Antibody Fv design against a RelE/StbE family toxin

The binder covers a largely helical surface of the target, an addiction module toxin of the RelE/StbE family from the unclassified Parcubacteria group. The patch includes neighbouring helices, the loop between them and part of a strand. Nothing here has been made or assayed, so every structure and binding effect is a computed prediction.

Target sequence: MASVKWSEDALKDLGRIDFVIAERIAAKVTWLEENFADIVPEKLHRDLSGLYKLRVGDYRVEYSVRGDFIIIEAVGHRRDIYRS

Starting Fv: VH: DVQLQESGPSLVKPSQTLSLTCSVTGDSITSRSWSWIRKFPGNRLEYMGYVSDSGLTLYNPSLKSRISITRDTSKNQYYLDLNSVTTEDTATYYCANGQLDYWGQGTLVTVSA VL: DIVLTQSPATLSVTPGNSVSLSCRASQSIYSILHWYQQKSHESPRLLIKYASTLLSGIPSRFSGSGSGTDFTLSINSVETEDFGMYFCQQSFRSPMTFGGGTKLEIK

Structure prediction before any mutation:
Amino acid sequence: MASVKWSEDALKDLGRIDFVIAERIAAKVTWLEENFADIVPEKLHRDLSGLYKLRVGDYRVEYSVRGDFIIIEAVGHRRDIYRS
Amino acid sequence: DVQLQESGPSLVKPSQTLSLTCSVTGDSITSRSWSWIRKFPGNRLEYMGYVSDSGLTLYNPSLKSRISITRDTSKNQYYLDLNSVTTEDTATYYCANGQLDYWGQGTLVTVSA
Amino acid sequence: DIVLTQSPATLSVTPGNSVSLSCRASQSIYSILHWYQQKSHESPRLLIKYASTLLSGIPSRFSGSGSGTDFTLSINSVETEDFGMYFCQQSFRSPMTFGGGTKLEIK
Repeated sequence: MASVKWSEDALKDLGRIDFVIAERIAAKVTWLEENFADIVPEKLHRDLSGLYKLRVGDYRVEYSVRGDFIIIEAVGHRRDIYRS
Repeated sequence: DVQLQESGPSLVKPSQTLSLTCSVTGDSITSRSWSWIRKFPGNRLEYMGYVSDSGLTLYNPSLKSRISITRDTSKNQYYLDLNSVTTEDTATYYCANGQLDYWGQGTLVTVSA
Repeated sequence: DIVLTQSPATLSVTPGNSVSLSCRASQSIYSILHWYQQKSHESPRLLIKYASTLLSGIPSRFSGSGSGTDFTLSINSVETEDFGMYFCQQSFRSPMTFGGGTKLEIK
């Protein structure tokens, strides 16, 4: 059973986003936590670093999986592609 | 720097519509989201709702269909309409941006016969 | 709705002493909690985002900690301009909600 943890960098990313939009992102991350056993994570289009992505409207959540934890590493607007 | 200023009546009769204006300077209202918050006597704060940069709205369910938030991009203003008010709607009303780091000064609206 | 319970309701302190204000959430909100100050006749002022991130221009004597359900705002060496109301607020789940506040007053 996976548990979500928010990295400091991901929380700083949320801090640049309007609270209502950030709430929608957090809701989708909660959905990911609740349903993780039944999904196939989508890999990020970079190297094989063990990073995955979750899309939320115009935003993307980047996460890693470490044991029983889902680590939210970054949140960004899809148009800010320098992270991908 | 962004500045917000509320304006509108300070007294509204029960059953009427409470209508407030927020004038925004220092940013375009289409560049971010904008919120309404109110503070009741006794220091209880309530988030009322917002209008997004694209014009979509989200309202606190406690206000049901009584609330409407709209905007006029040519005036750089957004508005609160609260229908069918009662004395329980007496509060100080604030406008604020979507990150709630810029607030207007607040305007007290009293609902009384 | 997520209920935020702040304690104590009133905290009396002599300037120069340190204080801690508590906010407890009715369910886990991870670190998605924010702190505001409101002085008499002023609008709320955002101090801390996401439990511990201090906003630019806020004095370093303010700090925040906590995650899950239990959160703390700390003021090291309270100054006279710090007296007023303090509110916590969550943006984890709609509707966004505020705590009932803690009044910080001179002893």

Numbering is sequential along each chain, and binder residues are marked VH or VL. Each step alters the template, meaning the best design so far, and is compared with it.

Step 1. Is VH Q99P with VL Q89Y a gain, a loss or neutral for binding? Prediction: a large loss. In the template, VH Q99 in CDR-H3 hydrogen-bonds to the backbone of target G15, while VL Q89 in CDR-L3 has no lasting contact. The variant cannot be placed reliably on the target. Proline cannot donate that bond and tyrosine may crowd the interface, so either could be responsible. The template stays.

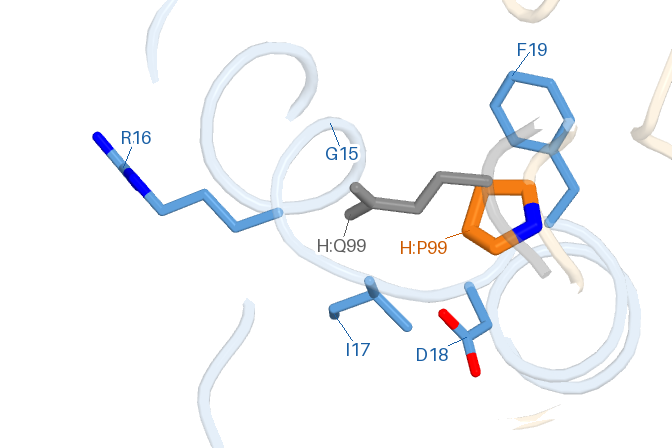
VH Q99P, overlaid on the template's pose near target G15 to F19, with the old side chain gray, the new one orange and target residues blue. Here and below, any dashes link polar atoms that lie close in one sampled model; a bond that most other predictions lack is treated as absent in the text.

Step 2. Do VH G98S and VH L100P, both in CDR-H3, improve complementarity with the target? Prediction: no, binding worsens. VH S98 rests against target F19, which the glycine only grazes, and neither residue at VH 100 makes steady contact. VH Y50 gains a hydrogen bond to target E23, but VH Q99 loses its bond to target G15 and VL F92 leaves target A26. Restricting the loop's backbone may disturb its neighbours. Both changes are dropped.

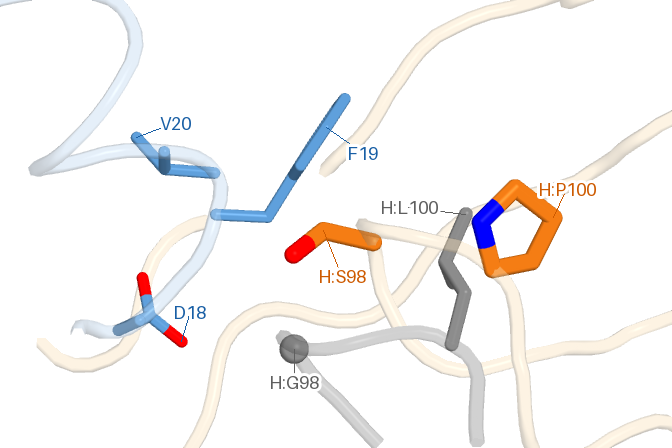
VH G98S and VH L100P beside target D18, F19 and V20.

Step 3. Is the variant with VH S33T and VL Y50P at least as good as the template? Prediction: no, it falls far short. VH S33 in CDR-H1 hydrogen-bonds to target D18, and VL Y50 in CDR-L2 lies over target L11, L14 and G15. No dependable pose emerges for the variant. Threonine keeps a hydroxyl, whereas proline removes a broad ring and constrains the loop, making it the likelier but unproven cause. Neither is kept.

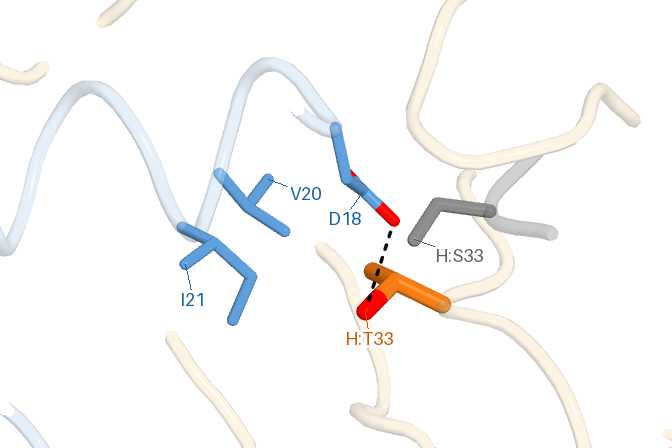
VH S33T near target D18, V20 and I21.

Step 4. How would you label VH S33N with VL Y50F: gain, loss or neutral? Prediction: a loss. VH N33 keeps the bond to target D18 and adds contact with target V20 and I21. VL F50 retains target L14 and G15 but exchanges L11 for F19. The whole pose shifts: despite some new contacts, VH Q99 loses its bond to target G15, and VL Y30 loses target V4 and E33. Even conservative changes can apparently unseat distant contacts. The template stands.

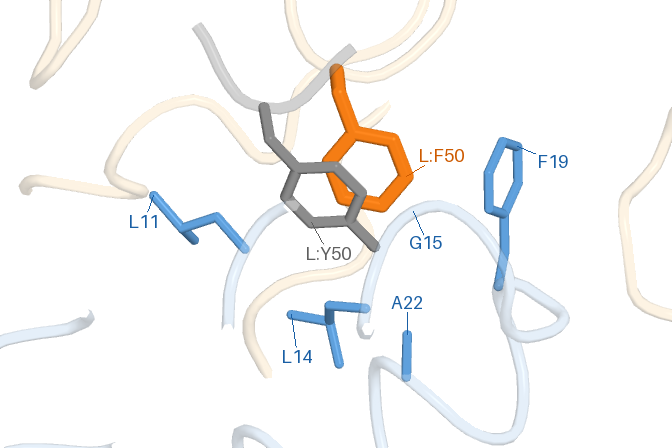
VL Y50F among target L11, L14, G15 and F19.

Step 5. Do VL Y30I and VL S31L, in CDR-L1, give a better fit? Prediction: no, binding is much worse. VL Y30 sits against target V4 and W6 and hydrogen-bonds to target E33, while VL S31 just brushes target L11. The variant's position is too uncertain to assign contacts. Isoleucine may be a poor substitute for a flat ring, or leucine too bulky for the serine's place. Both are discarded.

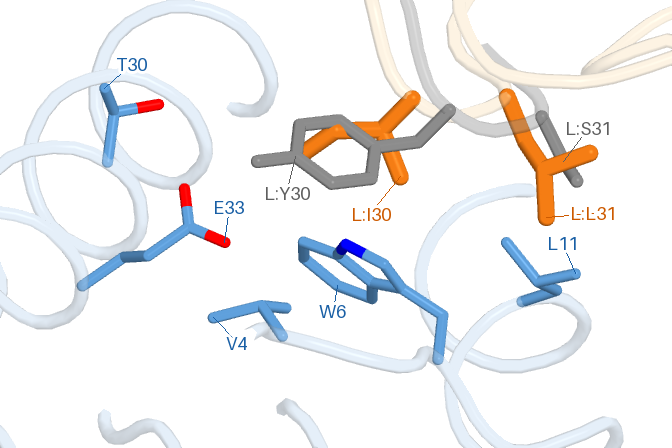
VL Y30I and VL S31L near target V4, W6, L11 and E33.

Step 6. Does VH L58G with VH Q99K meet the bar set by the template? Prediction: yes, it roughly matches it. VH 58 in CDR-H2 has no steady contact before or after. At VH 99, the hydrogen bond moves from the backbone of target G15 to that of R16, and lysine's long chain lies along target R16 and I17. Framework residue VL K49 also meets target G15. The added contacts bring no clear advantage, so the template is unchanged.

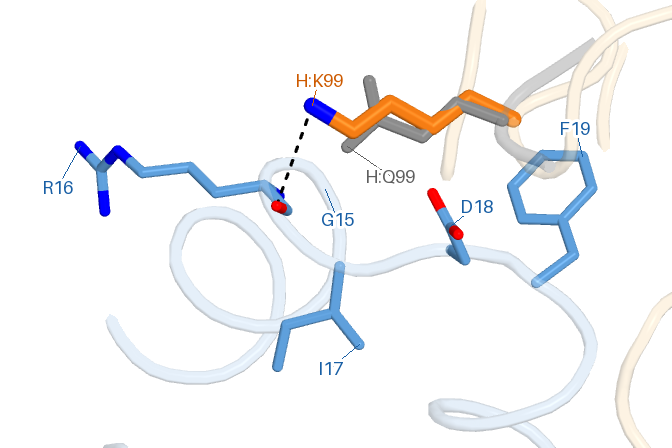
VH Q99K beside target G15, R16 and I17.

Step 7. Gain, loss or neutral: where does VH G98L with VL Y50R belong? Prediction: a large loss. No trustworthy pose is found. VH G98 lightly touches target F19, and leucine may not fit there. Arginine replaces the ring covering target L11, L14 and G15 with a flexible, charged group that probably suits this nonpolar patch less well. Neither change goes forward.

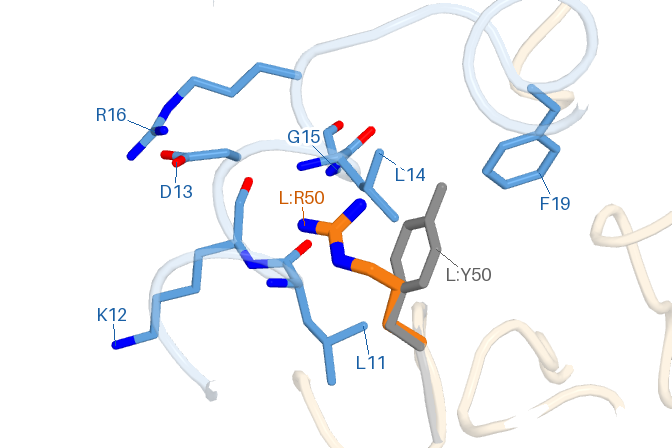
VL Y50R, overlaid on the template's pose near target L11, L14 and G15.

Step 8. Is complementarity improved by VH Y50L with VL S94N? Prediction: no, binding worsens sharply. In the template, VH Y50 in CDR-H2 leans on target V20, and VL S94 in CDR-L3 bonds through its backbone to target E23. The variant has no well-defined placement. Leucine lacks tyrosine's reach, and asparagine could reshape its loop, but the effects cannot be separated. The template stays.

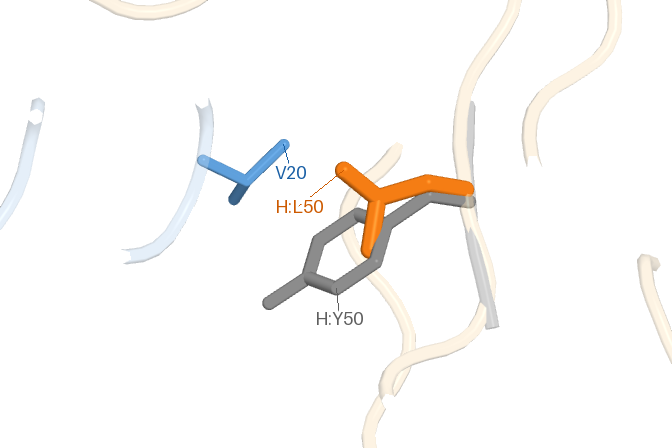
VH Y50L, overlaid on the template's pose beside target V20.

Step 9. Suppose you need a binder no worse than the template: will VH S33H with VL Y50L do? Prediction: no, it falls far short. Again the pose is unreliable. Histidine may be too large to copy serine's bond to target D18. Leucine is nonpolar but may cover target L11, L14 and G15 less well than tyrosine's flat face. Both changes are set aside.

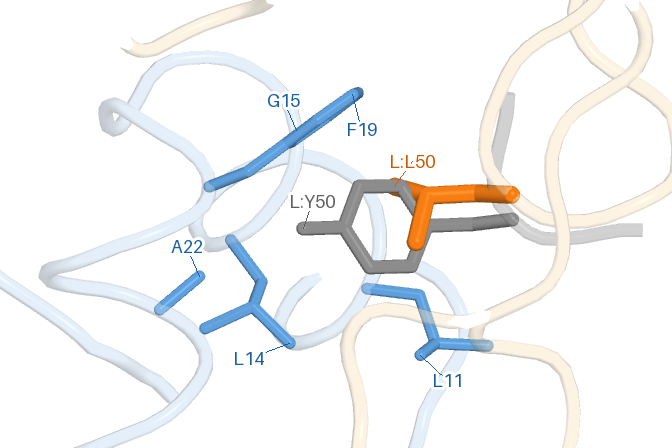
VL Y50L near target L11, L14 and G15.

Step 10. Should VH L56E with VL T53Q be labelled a gain, a loss or neutral? Prediction: a gain. Neither original residue holds a steady contact. VH E56 in CDR-H2 now forms a salt bridge with target R24, and VL Q53 in CDR-L2 hydrogen-bonds to the backbone of target L11 and rests against K12. VH Q99 also bonds to the backbone of target I17, and VL K49 meets target G15. A complementary charge and a longer polar side chain plausibly extend the rim of the interface. This variant becomes the template.

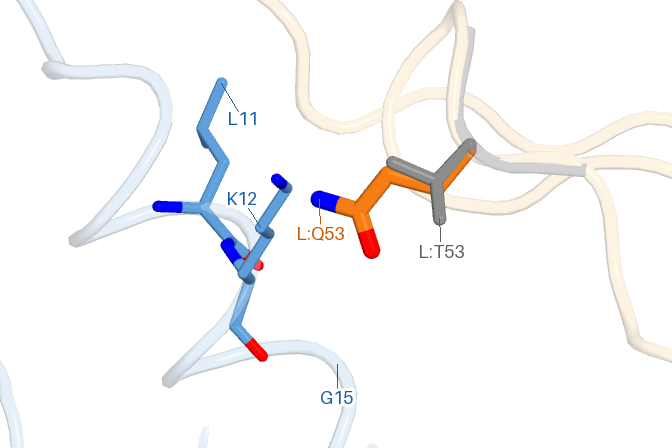
VL T53Q beside target L11, K12 and G15.

Step 11. Do VH L100M and VL Y30H improve the fit to the target? Prediction: yes, binding improves. VH L100 touches target F19 in the current template, and methionine does too. VL H30 keeps a ring against target V4 and W6 but gives up the bond to E33, while VH Q99 loses its backbone partners at target G15 and I17. The contacts do not explain the gain, though flexible methionine might settle better against the phenylalanine. Both changes are carried forward.

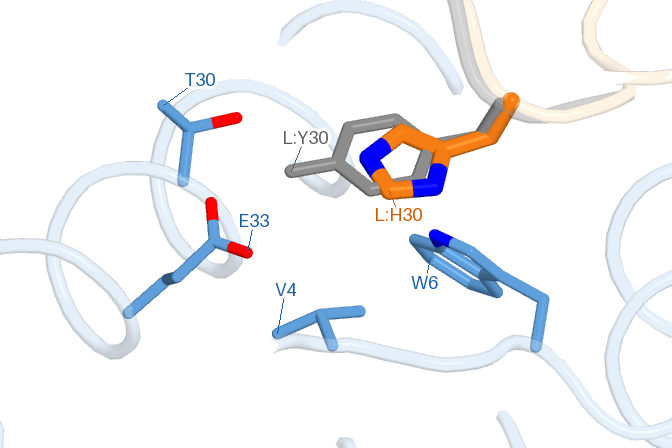
VL Y30H near target V4, W6 and E33.

Step 12. Does VH M100V with VL S31M at least equal the template? Prediction: no, it falls far short. VH 100 still touches target F19, and VL 31 still touches target L11. VH Q99 even regains its bond to target G15, and VL Y50 gains contact with target L11. Nothing in these contacts accounts for the drop; branched valine or bulkier methionine may simply fit poorly. The template stands.

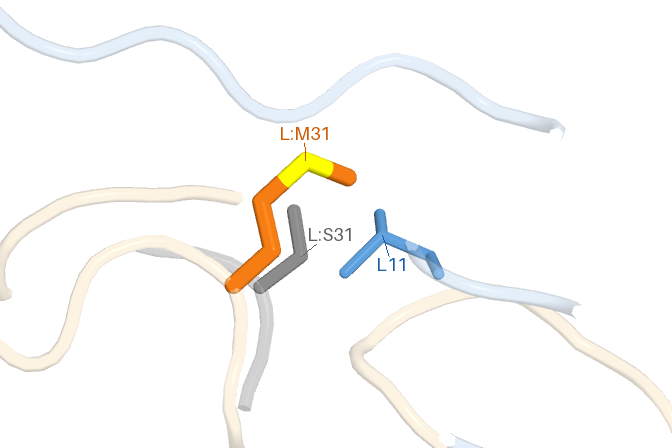
VL S31M beside target L11.

Step 13. On the current template, is VH L58G with VH Q99K a gain, a loss or neutral? Prediction: a gain. VH 58 remains without steady contact. VH Q99 already bonds to the backbone of target R16, and lysine preserves this while adding contact along target R16 and I17. VL K49 loses touch with target F19. The same pair is neutral in step 6, so its value seems to depend on the changes adopted since. The variant becomes the template.

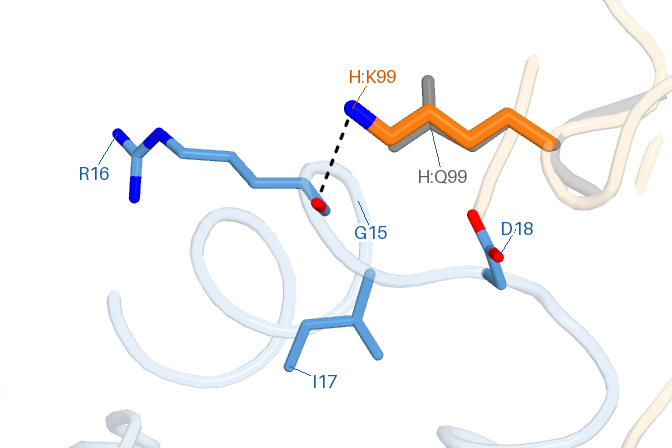
VH Q99K beside target R16, I17 and D18.

Step 14. Do VL H30V and VL M96L make the interface more complementary? Prediction: no, binding worsens. VL V30 holds target W6 but loses V4, and VL L96 in CDR-L3 holds target V20 but loses F19. VL S31 also leaves target L11. The shorter side chains appear to cover less nonpolar surface, and a new hydrogen bond and contact between VL R93 and target T30 do not compensate. Neither change is kept.

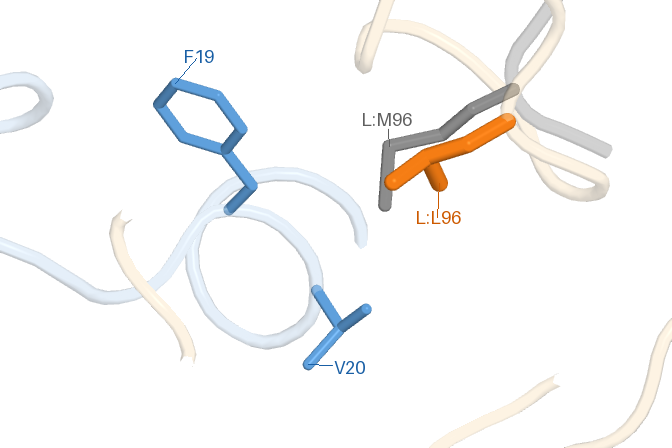
VL M96L next to target F19 and V20.

Step 15. Does VH G98A with VL F92V clear the template's bar? Prediction: no, it falls far short. VH G98 makes a backbone-to-backbone hydrogen bond with target F19, whereas alanine lacks it and touches target V20 instead. VH K99 loses its bond to target R16 too. VL 92 in CDR-L3 only skims the helix around target A26 either way. New contacts form with target E23, E33 and E34, but even a methyl group may keep CDR-H3 from approaching closely. The template stays.

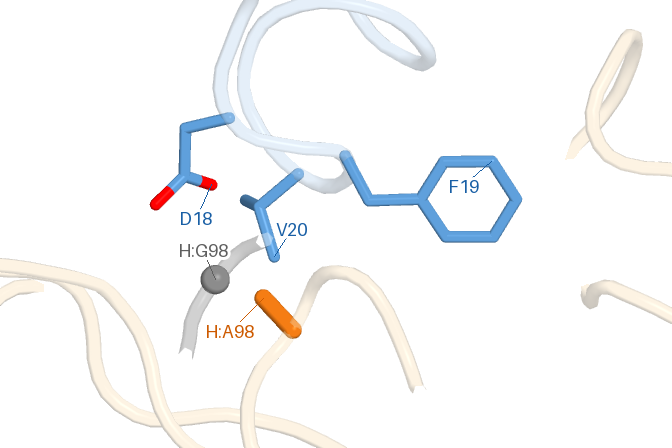
VH G98A near target D18, F19 and V20.

The best design is the one from step 13, which carries VH L56E, L58G, Q99K and L100M with VL Y30H and T53Q. It is predicted to bind far better than the start, with a confidently modelled interface.

Final Fv: VH: DVQLQESGPSLVKPSQTLSLTCSVTGDSITSRSWSWIRKFPGNRLEYMGYVSDSGETGYNPSLKSRISITRDTSKNQYYLDLNSVTTEDTATYYCANGKMDYWGQGTLVTVSA VL: DIVLTQSPATLSVTPGNSVSLSCRASQSIHSILHWYQQKSHESPRLLIKYASQLLSGIPSRFSGSGSGTDFTLSINSVETEDFGMYFCQQSFRSPMTFGGGTKLEIK

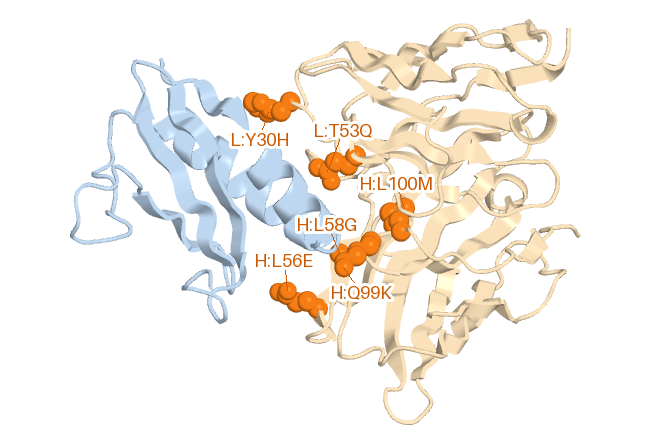
The final complex, with the target pale blue, the binder pale orange and side chains that differ from the start as orange spheres.

What does this target want? Every change is tested in a pair, so preferences at single positions are inferences. The predictions favor enclosing target F19 with VH M100 and VL H34, Q89, S91 and M96, while glycine at VH 98 allows a backbone bond to it. They favor tyrosine at VL 50 over target L14 and G15, tyrosine at VH 50 against target V20 and R24, and a ring such as histidine at VL 30 against target V4 and W6.

Around that core, the favored design has small serines at VH 33 for target D18, VL 31 for target L11 and VL 94 for a backbone bond to target E23. An acid at VH 56 pairs with target R24, and the long polar side chains of VH K99, VL K49 and VL Q53 reach exposed target backbone.

The predictions argue against any side chain at VH 98, extra bulk at VH 33 or VL 31, proline in the contacting loops, and aliphatic replacements for the rings at VH 50, VL 30 and VL 50. New contacts alone are a poor guide, since several variants that gain them are still predicted to bind worse.